The target is a pyrin domain-containing protein from Pomacentridae.

Target sequence: MTTPKEILLRTLEELGKEEFDKFKWYLNQEGVLEDFKSIPKSRLEDANRVNTVDQMVQINGTTNAIKVTEKVLMKMNKIELVRKISRTIKECTGK

Starting nanobody, numbered sequentially along the chain: EVQLVESGGGLVQAGGSLRLSCVASGIDSDLDLMAWYRQPPGNERDWVATIQIFWTIYADSVKGRFTVSRDNAKNTLYLQMNSLEPEDTATYYCWDIERDIWGQGTLVTVSS

Predicted starting complex, target first:
């Protein structure tokens, strides 16, 4: 059974270095992700993908961490990753 | 064989409301990953909202004013648009992200 943190980690592992840096940049932005708590730069600037997943879940909770990830991926036009998240959620819930 | 058909567009005054529909044909169920996009006149298509199995996410420009819902029994996705502003003027498209199928669009014009 794939856990929420594993879904997020696999997703971030698909991002190249520059894309991952941009993803972290979005997580820090005030006002761009108004429905979700921004993550302070000090928690992100040296964070690897595992640390970033942990920060997202710690600050926003499991469900919101996935929602934030999807929102940022839509903003980055990373549509195939959004499809993969959807498929994994569907598989895990038996749908 | 799968087709998406949007409807419900029209002319409305600022502050008004419209409800758009997107009817899917050629599938039995499973509108699990869908989106609304809009294309303002002379501009690129902009993301409006995505509906996922358990939640919906919205672009910041429409949050609190637009609501997406679906009726899987009718294979229909809805976009309820409230508090419309002239900046909401656009052709609205539904997109089945999983199948990569777009509808033909429905025009919404918001007059000031």
């Amino acid at each position: 059974m794939t856990t929420p943190k594993e879904i997020l980690l696999r997703t971030l592992e698909e991002l190249g270095k520059e894309e991952f840096d941009k993803f972290k940049w979005y997580l820090n932005q005030e006002g761009v992700l108004e429905d979700f708590k921004s993550i302070p730069k000090s928690r992100l600037e040296d964070a690897n993908r595992v640390n970033t997943v942990d920060q997202m879940v710690q600050i926003n909770g499991t469900t919101n961490a996935i929602k934030v990830t999807e929102k940022v991926l839509m903003k980055m036009n990373k549509i195939e990753l959004v499809r993969k998240i959807s498929r994994t959620i569907k598989e895990c819930t038996g749908k | 064989e799968v087709q998406l058909v949007e409807s419900g567009g029209g002319l409305v005054q600022a502050g008004g409301s419209l409800r758009l529909s997107c009817v899917a044909s050629g599938i039995d169920s499973d509108l699990d990953l869908m989106a609304w996009y809009r294309q303002p006149p002379g501009n690129e298509r902009d993301w409006v909202a995505t509906i996922q199995i358990f939640w919906t996410i919205y672009a910041d420009s429409v949050k609190g004013r637009f609501t997406v819902s679906r009726d899987n029994a009718k294979n229909t996705l809805y976009l309820q648009m409230n508090s419309l502003e002239p900046e909401d003027t656009a052709t609205y498209y539904c997109w089945d992200i999983e199948r990569d199928i777009w509808g033909q669009g429905t025009l919404v014009t918001v007059s000031s």

Every structure and binding outcome here is a computational prediction, not a measurement.

## Trial 1: positions 33 and 58

Carrying tyrosine in place of Leu33 and aspartate in place of Tyr58, the binder is predicted to bind less well than the starting parent sequence. In the parent, Leu33 of CDR1 lies against target Val82, Arg83 and Ser86, and Tyr58 of CDR2 makes a backbone hydrogen bond with target Lys71. The variant cannot be placed reliably, so contacts do not explain the loss.

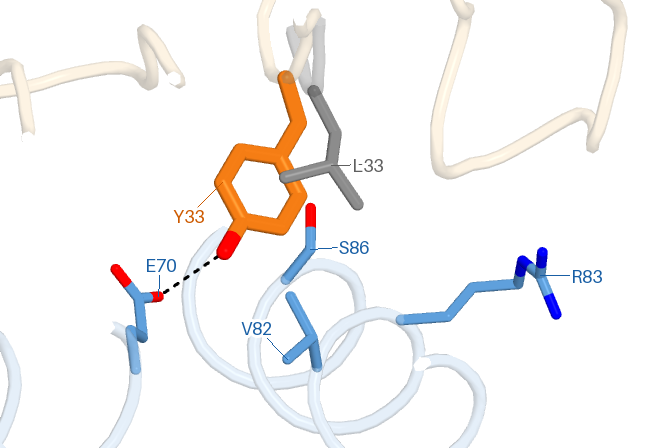
Tyrosine in place of Leu33 near target Glu70, Val82, Arg83 and Ser86, with the old side chain gray, the new one orange and target residues blue. These views use one predicted model apiece and draw its polar contacts as dashes; only those that persist from model to model count as bonds in the text.

## Trial 2: positions 53 and 95

The way I see it, valine in place of Ile53 with leucine in place of Trp95 is a predicted gain for binding. In CDR2, valine keeps isoleucine's contact with target Lys90 but not Lys95. In CDR3, leucine only grazes target Ile79, where tryptophan rested. Binder Ile97 now reaches Ile79, perhaps using the freed space, although contacts with target Val82 and Ser86 are lost. Both substitutions enter the parent sequence, with neither individually credited.

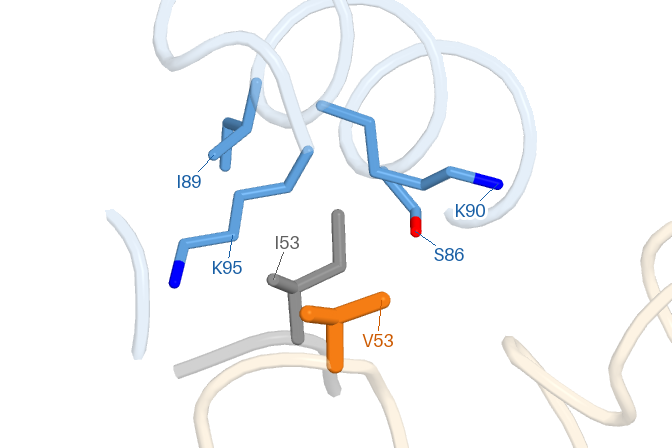
Valine in place of Ile53, with target Ser86, Ile89, Lys90 and Lys95.

## Trial 3: position 56

This variant has proline in place of Thr56, and the computed verdict is strongly destabilizing for binding. Neither residue touches the target consistently, but neighboring binder Trp55 stops resting on target Glu70. Proline restricts the backbone and lacks an amide hydrogen, so it may distort CDR2.

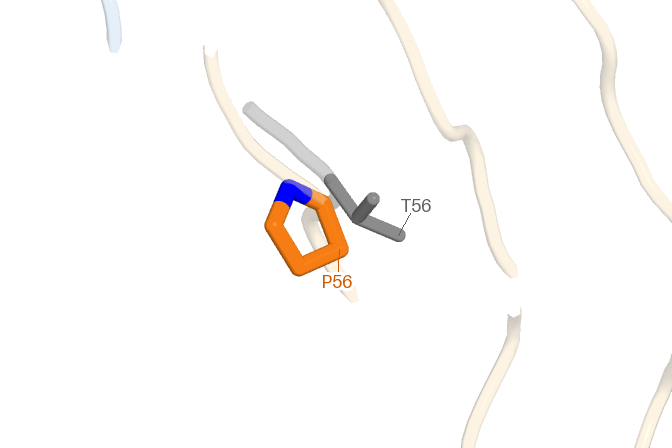
Proline in place of Thr56, with no target residue close enough to draw.

## Trial 4: position 52

With the parent sequence as the baseline, serine in place of Gln52 raises predicted affinity. Glutamine in CDR2 hydrogen-bonds to target Glu70, whereas serine has no lasting contact. The binder repositions: framework Tyr37 trades target Met74 for a hydrogen bond to Asn77, Thr50 takes up Met74, and Phe54 meets target Lys67. Binder Leu33 loses its hold on Ser86, and Trp47 leaves Lys71. The shorter side chain probably permits a better overall fit, worth more than the lost bond. Ser52 is carried forward.

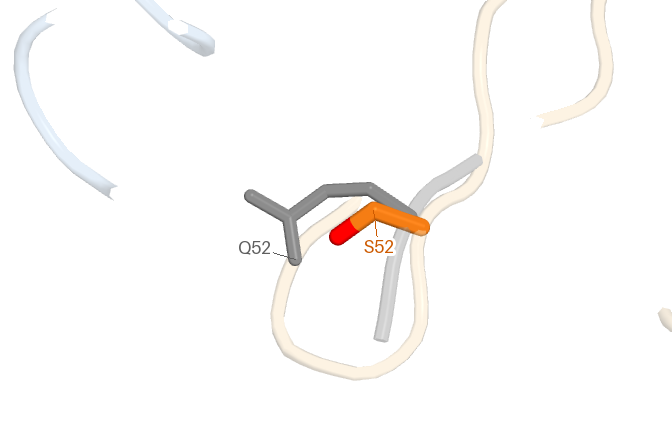
Serine in place of Gln52, with the old binder overlaid on the new pose and no target residue close enough to draw.

## Trial 5: positions 33 and 98

Glutamate in place of Leu33 and tryptophan in place of Glu98 are evaluated together, and the result is modelled as a far looser binder than the parent sequence. Glu33 hydrogen-bonds to target Ser86, which leucine only skimmed, but sits near target Glu70, where like charges may repel. In CDR3, Trp98 still touches target Lys90 but cannot keep glutamate's salt bridge to it. Binder Tyr37 slips from Asn77 back to Met74, as in the starting orientation.

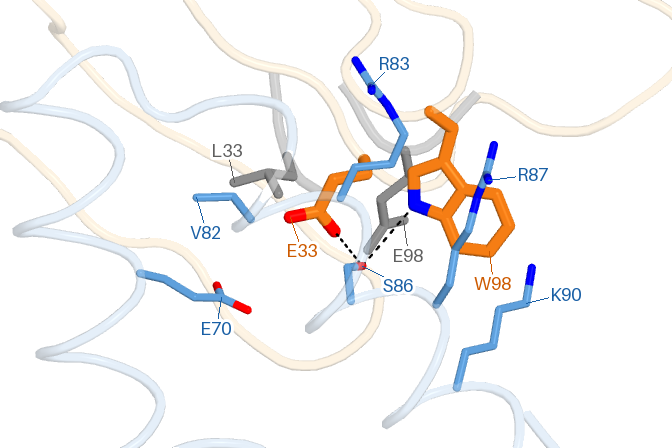
Tryptophan in place of Glu98 and glutamate in place of Leu33, with target Glu70, Val82, Arg83, Ser86, Arg87 and Lys90.

## Trial 6: positions 95 and 97

Carrying tyrosine in place of Leu95 and lysine in place of Ile97, the binder is severely impaired in predicted binding relative to the parent sequence. Both original CDR3 residues cover target Ile79, and Ile97 also lies along Arg83. No dependable complex emerges, so I can only infer that a positive charge suits neither a hydrophobic patch nor a neighboring arginine.

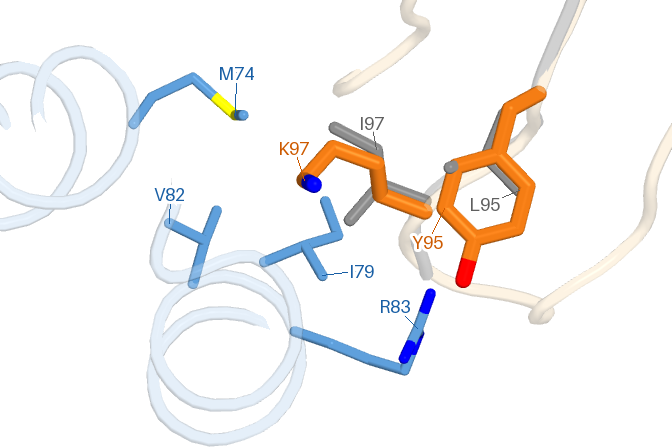
Lysine in place of Ile97 and tyrosine in place of Leu95, overlaid on the earlier pose with target Met74, Ile79, Val82 and Arg83.

## Trial 7: positions 54 and 97

As I read the prediction, tyrosine in place of Phe54 with aspartate in place of Ile97 is a large loss for binding. The parent's Phe54 leans on target Lys67, but the variant's placement is too uncertain to assign contacts. Aspartate might pair with target Arg83, yet it removes hydrophobic cover from Ile79. The added hydroxyl at 54 could also contribute.

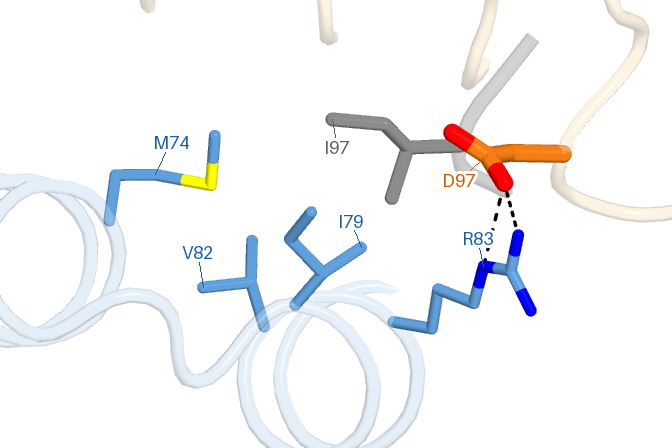
Aspartate in place of Ile97, with target Met74, Ile79, Val82 and Arg83.

## Trial 8: positions 32 and 95

The changes are tyrosine in place of Asp32 and tyrosine in place of Leu95, and the computed verdict is destabilizing for binding. In CDR1, a salt bridge with target Lys90 becomes a simple surface contact. Tyr95 hydrogen-bonds to target Arg83 instead of covering Ile79, and binder Ile97 loses Ile79 too. The new polar contacts, including one from binder Trp55 to Glu70, apparently fail to compensate.

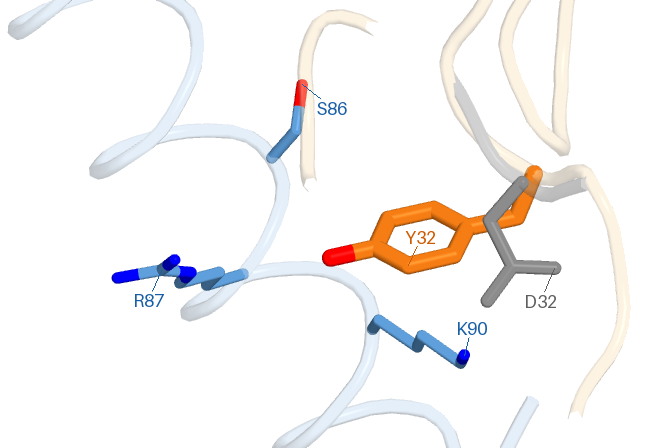
Tyrosine in place of Asp32, with the old binder overlaid on the new pose near target Ser86, Arg87 and Lys90.

## Trial 9: position 55

Against the parent sequence, leucine in place of Trp55 sharply lowers predicted affinity. This CDR2 tryptophan spans target Phe36, Glu70, Lys71 and Met74, while leucine reaches only Lys67. Binder Ser52 gains a hydrogen bond to Glu70, but Glu98 loses contacts with target Ser86 and Lys90. The broad indole ring seems to provide a fit that hydrophobicity alone cannot.

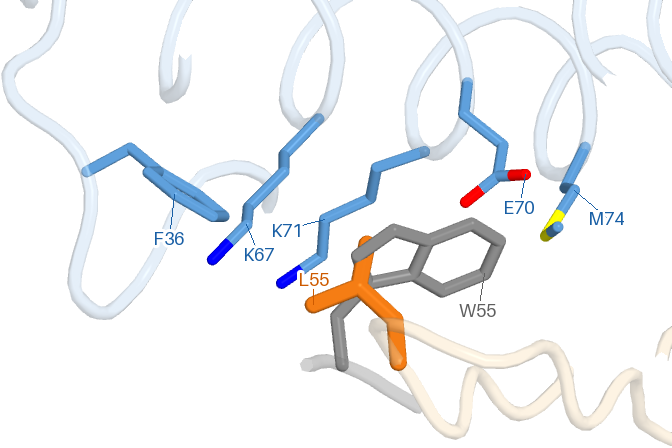
Leucine in place of Trp55, with target Phe36, Lys67, Glu70, Lys71 and Met74.

## Trial 10: positions 54 and 97

Here it is histidine in place of Phe54 and phenylalanine in place of Ile97 under evaluation, and the variant is expected to bind far more loosely than the parent sequence. His54 keeps target Lys67 and adds Phe36. Phe97 keeps Ile79 and Arg83 and adds Val82, but the backbone hydrogen bond with Arg83 disappears, as does binder Tyr37's bond to Asn77. The bulkier residue may displace CDR3, though the two effects cannot be separated.

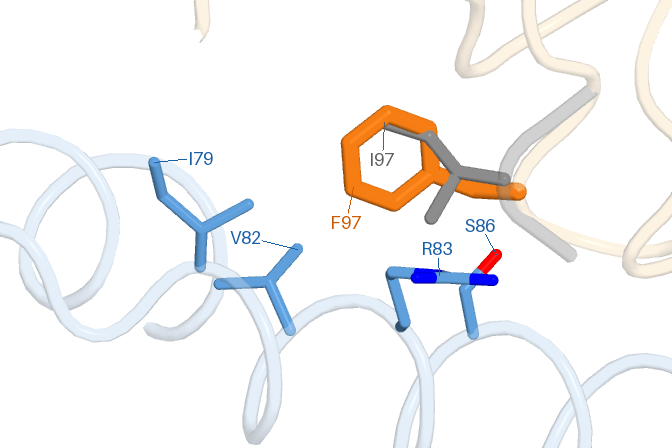
Phenylalanine in place of Ile97, with the old binder overlaid on the new pose near target Ile79, Val82, Arg83 and Ser86.

## Trial 11: positions 95 and 100

Carrying tryptophan in place of Leu95 and glutamate in place of Asp100, the binder is greatly impaired in modelled binding compared with the parent sequence. Trp95 still touches target Ile79. In CDR3, Glu100 preserves aspartate's salt bridge to target Arg83, but its longer side chain approaches target Glu80. Repulsion there, or bulk at 95, may explain why the binder slides toward its starting orientation.

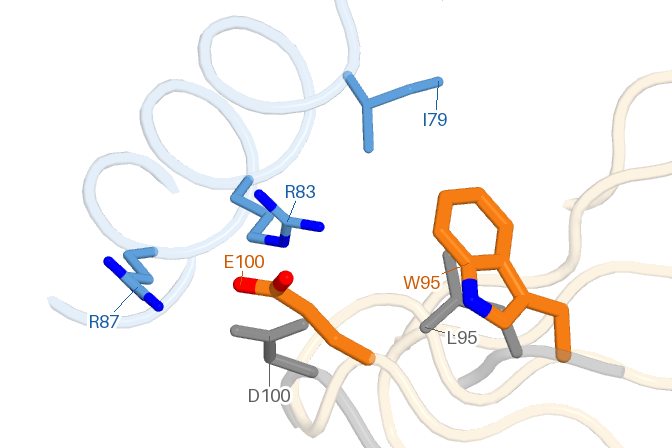
Glutamate in place of Asp100 and tryptophan in place of Leu95, with target Ile79, Arg83 and Arg87.

## Trial 12: positions 33 and 54

To my eye, glutamine in place of Leu33 with leucine in place of Phe54 is a large predicted loss for binding. Gln33 gains a hydrogen bond to target Ser86, while Leu54 leaves Lys67 and only brushes Ile89. As the binder moves, its Trp55 loses target Phe36 and its Tyr37 loses Asn77. Glutamine is neutral, so charge repulsion at 33 cannot account for this result.

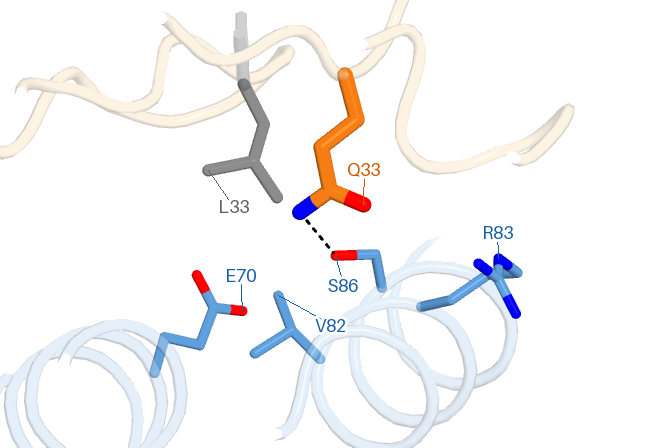
Glutamine in place of Leu33, with target Glu70, Val82, Arg83 and Ser86.

## Trial 13: position 55

The change is glycine in place of Trp55, and the computed verdict is destabilizing for binding. Glycine retains none of the ring's contacts with target Phe36, Glu70, Lys71 and Met74. The binder reorients, and its Thr50 and Ile57 both leave Met74 as Tyr37 returns there. The penalty is milder than with leucine, so side-chain size alone does not explain the outcomes.

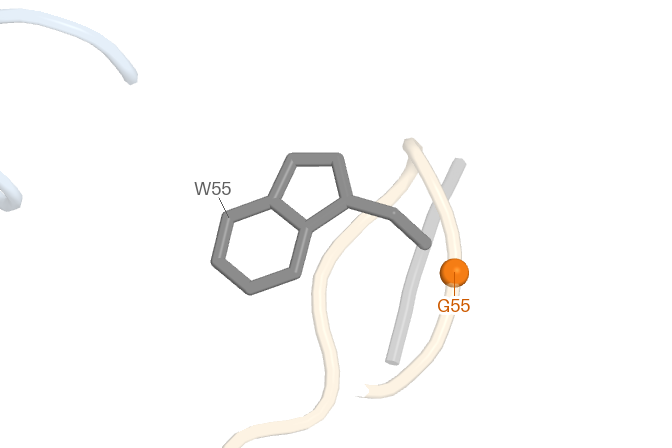
Glycine in place of Trp55, with the old binder overlaid on the new pose and no target residue close enough to draw.

## Trial 14: positions 55 and 98

With the parent sequence as the baseline, phenylalanine in place of Trp55 plus leucine in place of Glu98 lowers predicted affinity. The smaller ring keeps target Glu70 and Lys71 but misses Phe36 and Met74. Leu98 rests on target Ser86 and Arg87, giving up the Ser86 hydrogen bond and Lys90 salt bridge. Either loss could matter.

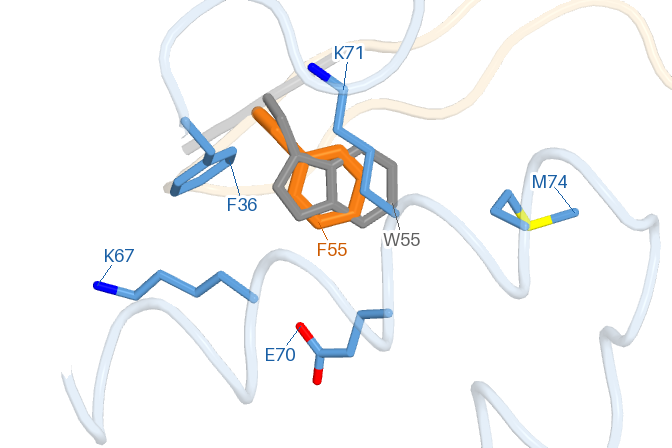
Phenylalanine in place of Trp55, with target Phe36, Lys67, Glu70, Lys71 and Met74.

## Trial 15: positions 54 and 57

Tryptophan in place of Phe54 and tryptophan in place of Ile57 are tested together, giving what is predicted to be a much looser binder than the parent sequence. The parent's Phe54 touches target Lys67, and its Ile57 nestles among Lys71, Met74 and Lys75. Extra bulk may crowd CDR2, but without a trustworthy arrangement for the variant this remains a guess.

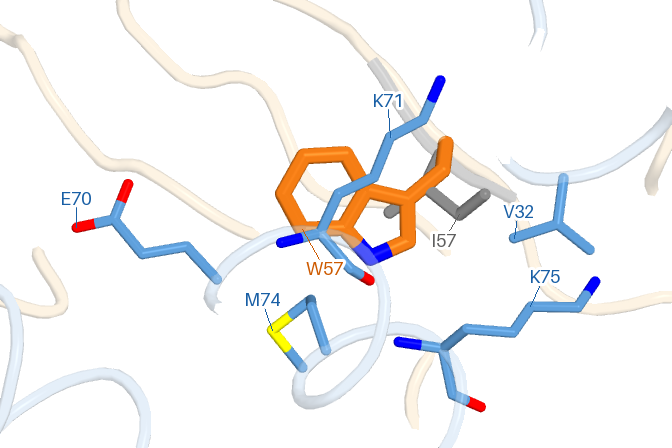
Tryptophan in place of Ile57, overlaid on the earlier pose with target Val32, Glu70, Lys71, Met74 and Lys75.

## Trial 16: positions 55 and 56

Carrying phenylalanine in place of Trp55 and aspartate in place of Thr56, the binder is heavily impaired in computed binding relative to the parent sequence. Phe55 keeps target Glu70 but moves from Phe36, Lys71 and Met74 to Ile66 and Lys67. Thr56 grazes target Glu34 and Lys71, whereas aspartate makes no persistent contact. Binder Tyr37 again loses Asn77. The drop exceeds that of the other Phe55 variant, hinting that position 56 is sensitive.

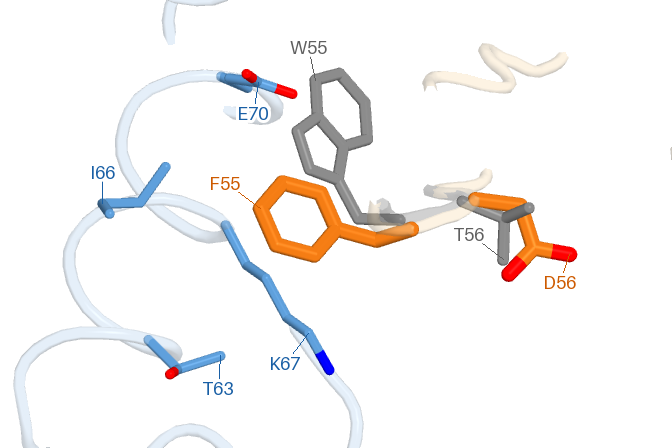
Phenylalanine in place of Trp55 and aspartate in place of Thr56, with the old binder overlaid on the new pose near target Thr63, Ile66, Lys67 and Glu70.

## Trial 17: positions 53 and 98

The way I see it, leucine in place of Val53 with tyrosine in place of Glu98 is a predicted gain for binding. Neither residue at 53 regularly touches the target. Tyr98 lies across target Ser86, Arg87 and Lys90 and keeps the backbone hydrogen bond with Arg87, while binder Leu33 settles against Val82. The Ser86 hydrogen bond goes, as do the Lys90 salt bridges from both Glu98 and Asp32. A ring against the long arginine and lysine side chains may compensate, though an indirect effect of Leu53 is possible. Both substitutions are kept.

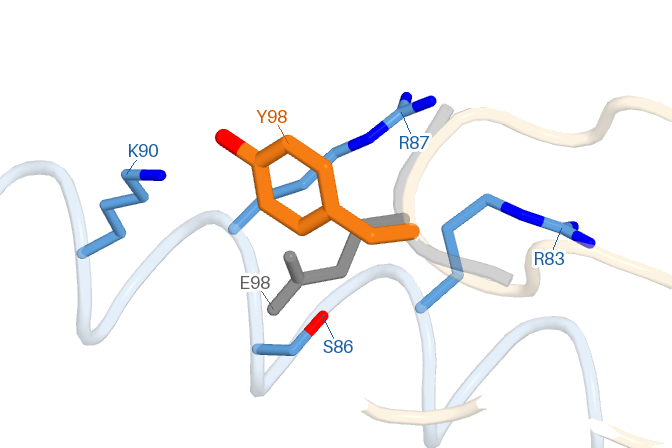
Tyrosine in place of Glu98, with target Arg83, Ser86, Arg87 and Lys90.

## The resulting design

The best design combines Ser52, Leu53, Leu95 and Tyr98. It is predicted to bind far better than the starting nanobody, with a confidently modelled interface.

Final sequence: EVQLVESGGGLVQAGGSLRLSCVASGIDSDLDLMAWYRQPPGNERDWVATISLFWTIYADSVKGRFTVSRDNAKNTLYLQMNSLEPEDTATYYCLDIYRDIWGQGTLVTVSS

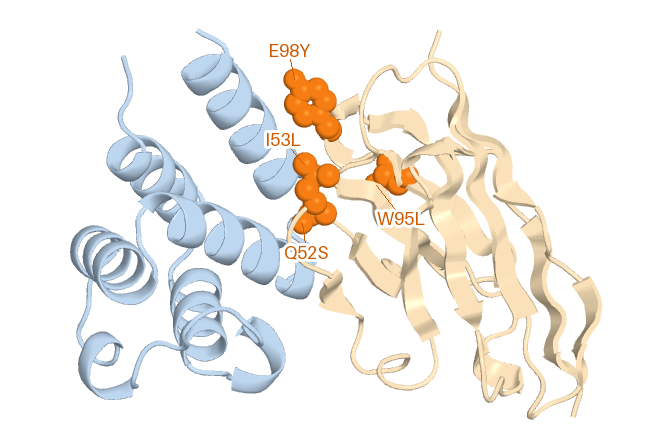
The whole final complex, with the target pale blue, the binder pale orange and side chains that differ from the start as orange spheres.

## What this target wants

Along the target helix from Lys67 to Lys75, the predictions favor tryptophan at binder position 55, covering Glu70, Lys71, Met74 and nearby Phe36. Binder Phe54, Ile57, Thr50 and Trp47 extend this cover, Asp60 pairs with target Lys75, and Tyr37 hydrogen-bonds to Asn77. A small serine at 52 appears to permit this orientation.

Along the helix from Ile79 to Lys90, they favor aliphatic residues at binder positions 33, 95 and 97 against Val82 and Ile79, a short acid at 100 for Arg83, and tyrosine at 98 across Ser86, Arg87 and Lys90. These preferences are less certain because they come from paired substitutions.

The clearest things to avoid are smaller residues at binder position 55 and proline at 56. Paired trials also argue against replacing Phe54, polar residues at 33, aromatic bulk at 95 or 97, charge at 97, and acids close to target Glu70 or Glu80. Overall, the predictions favor a close fit over any single added hydrogen bond or retained salt bridge.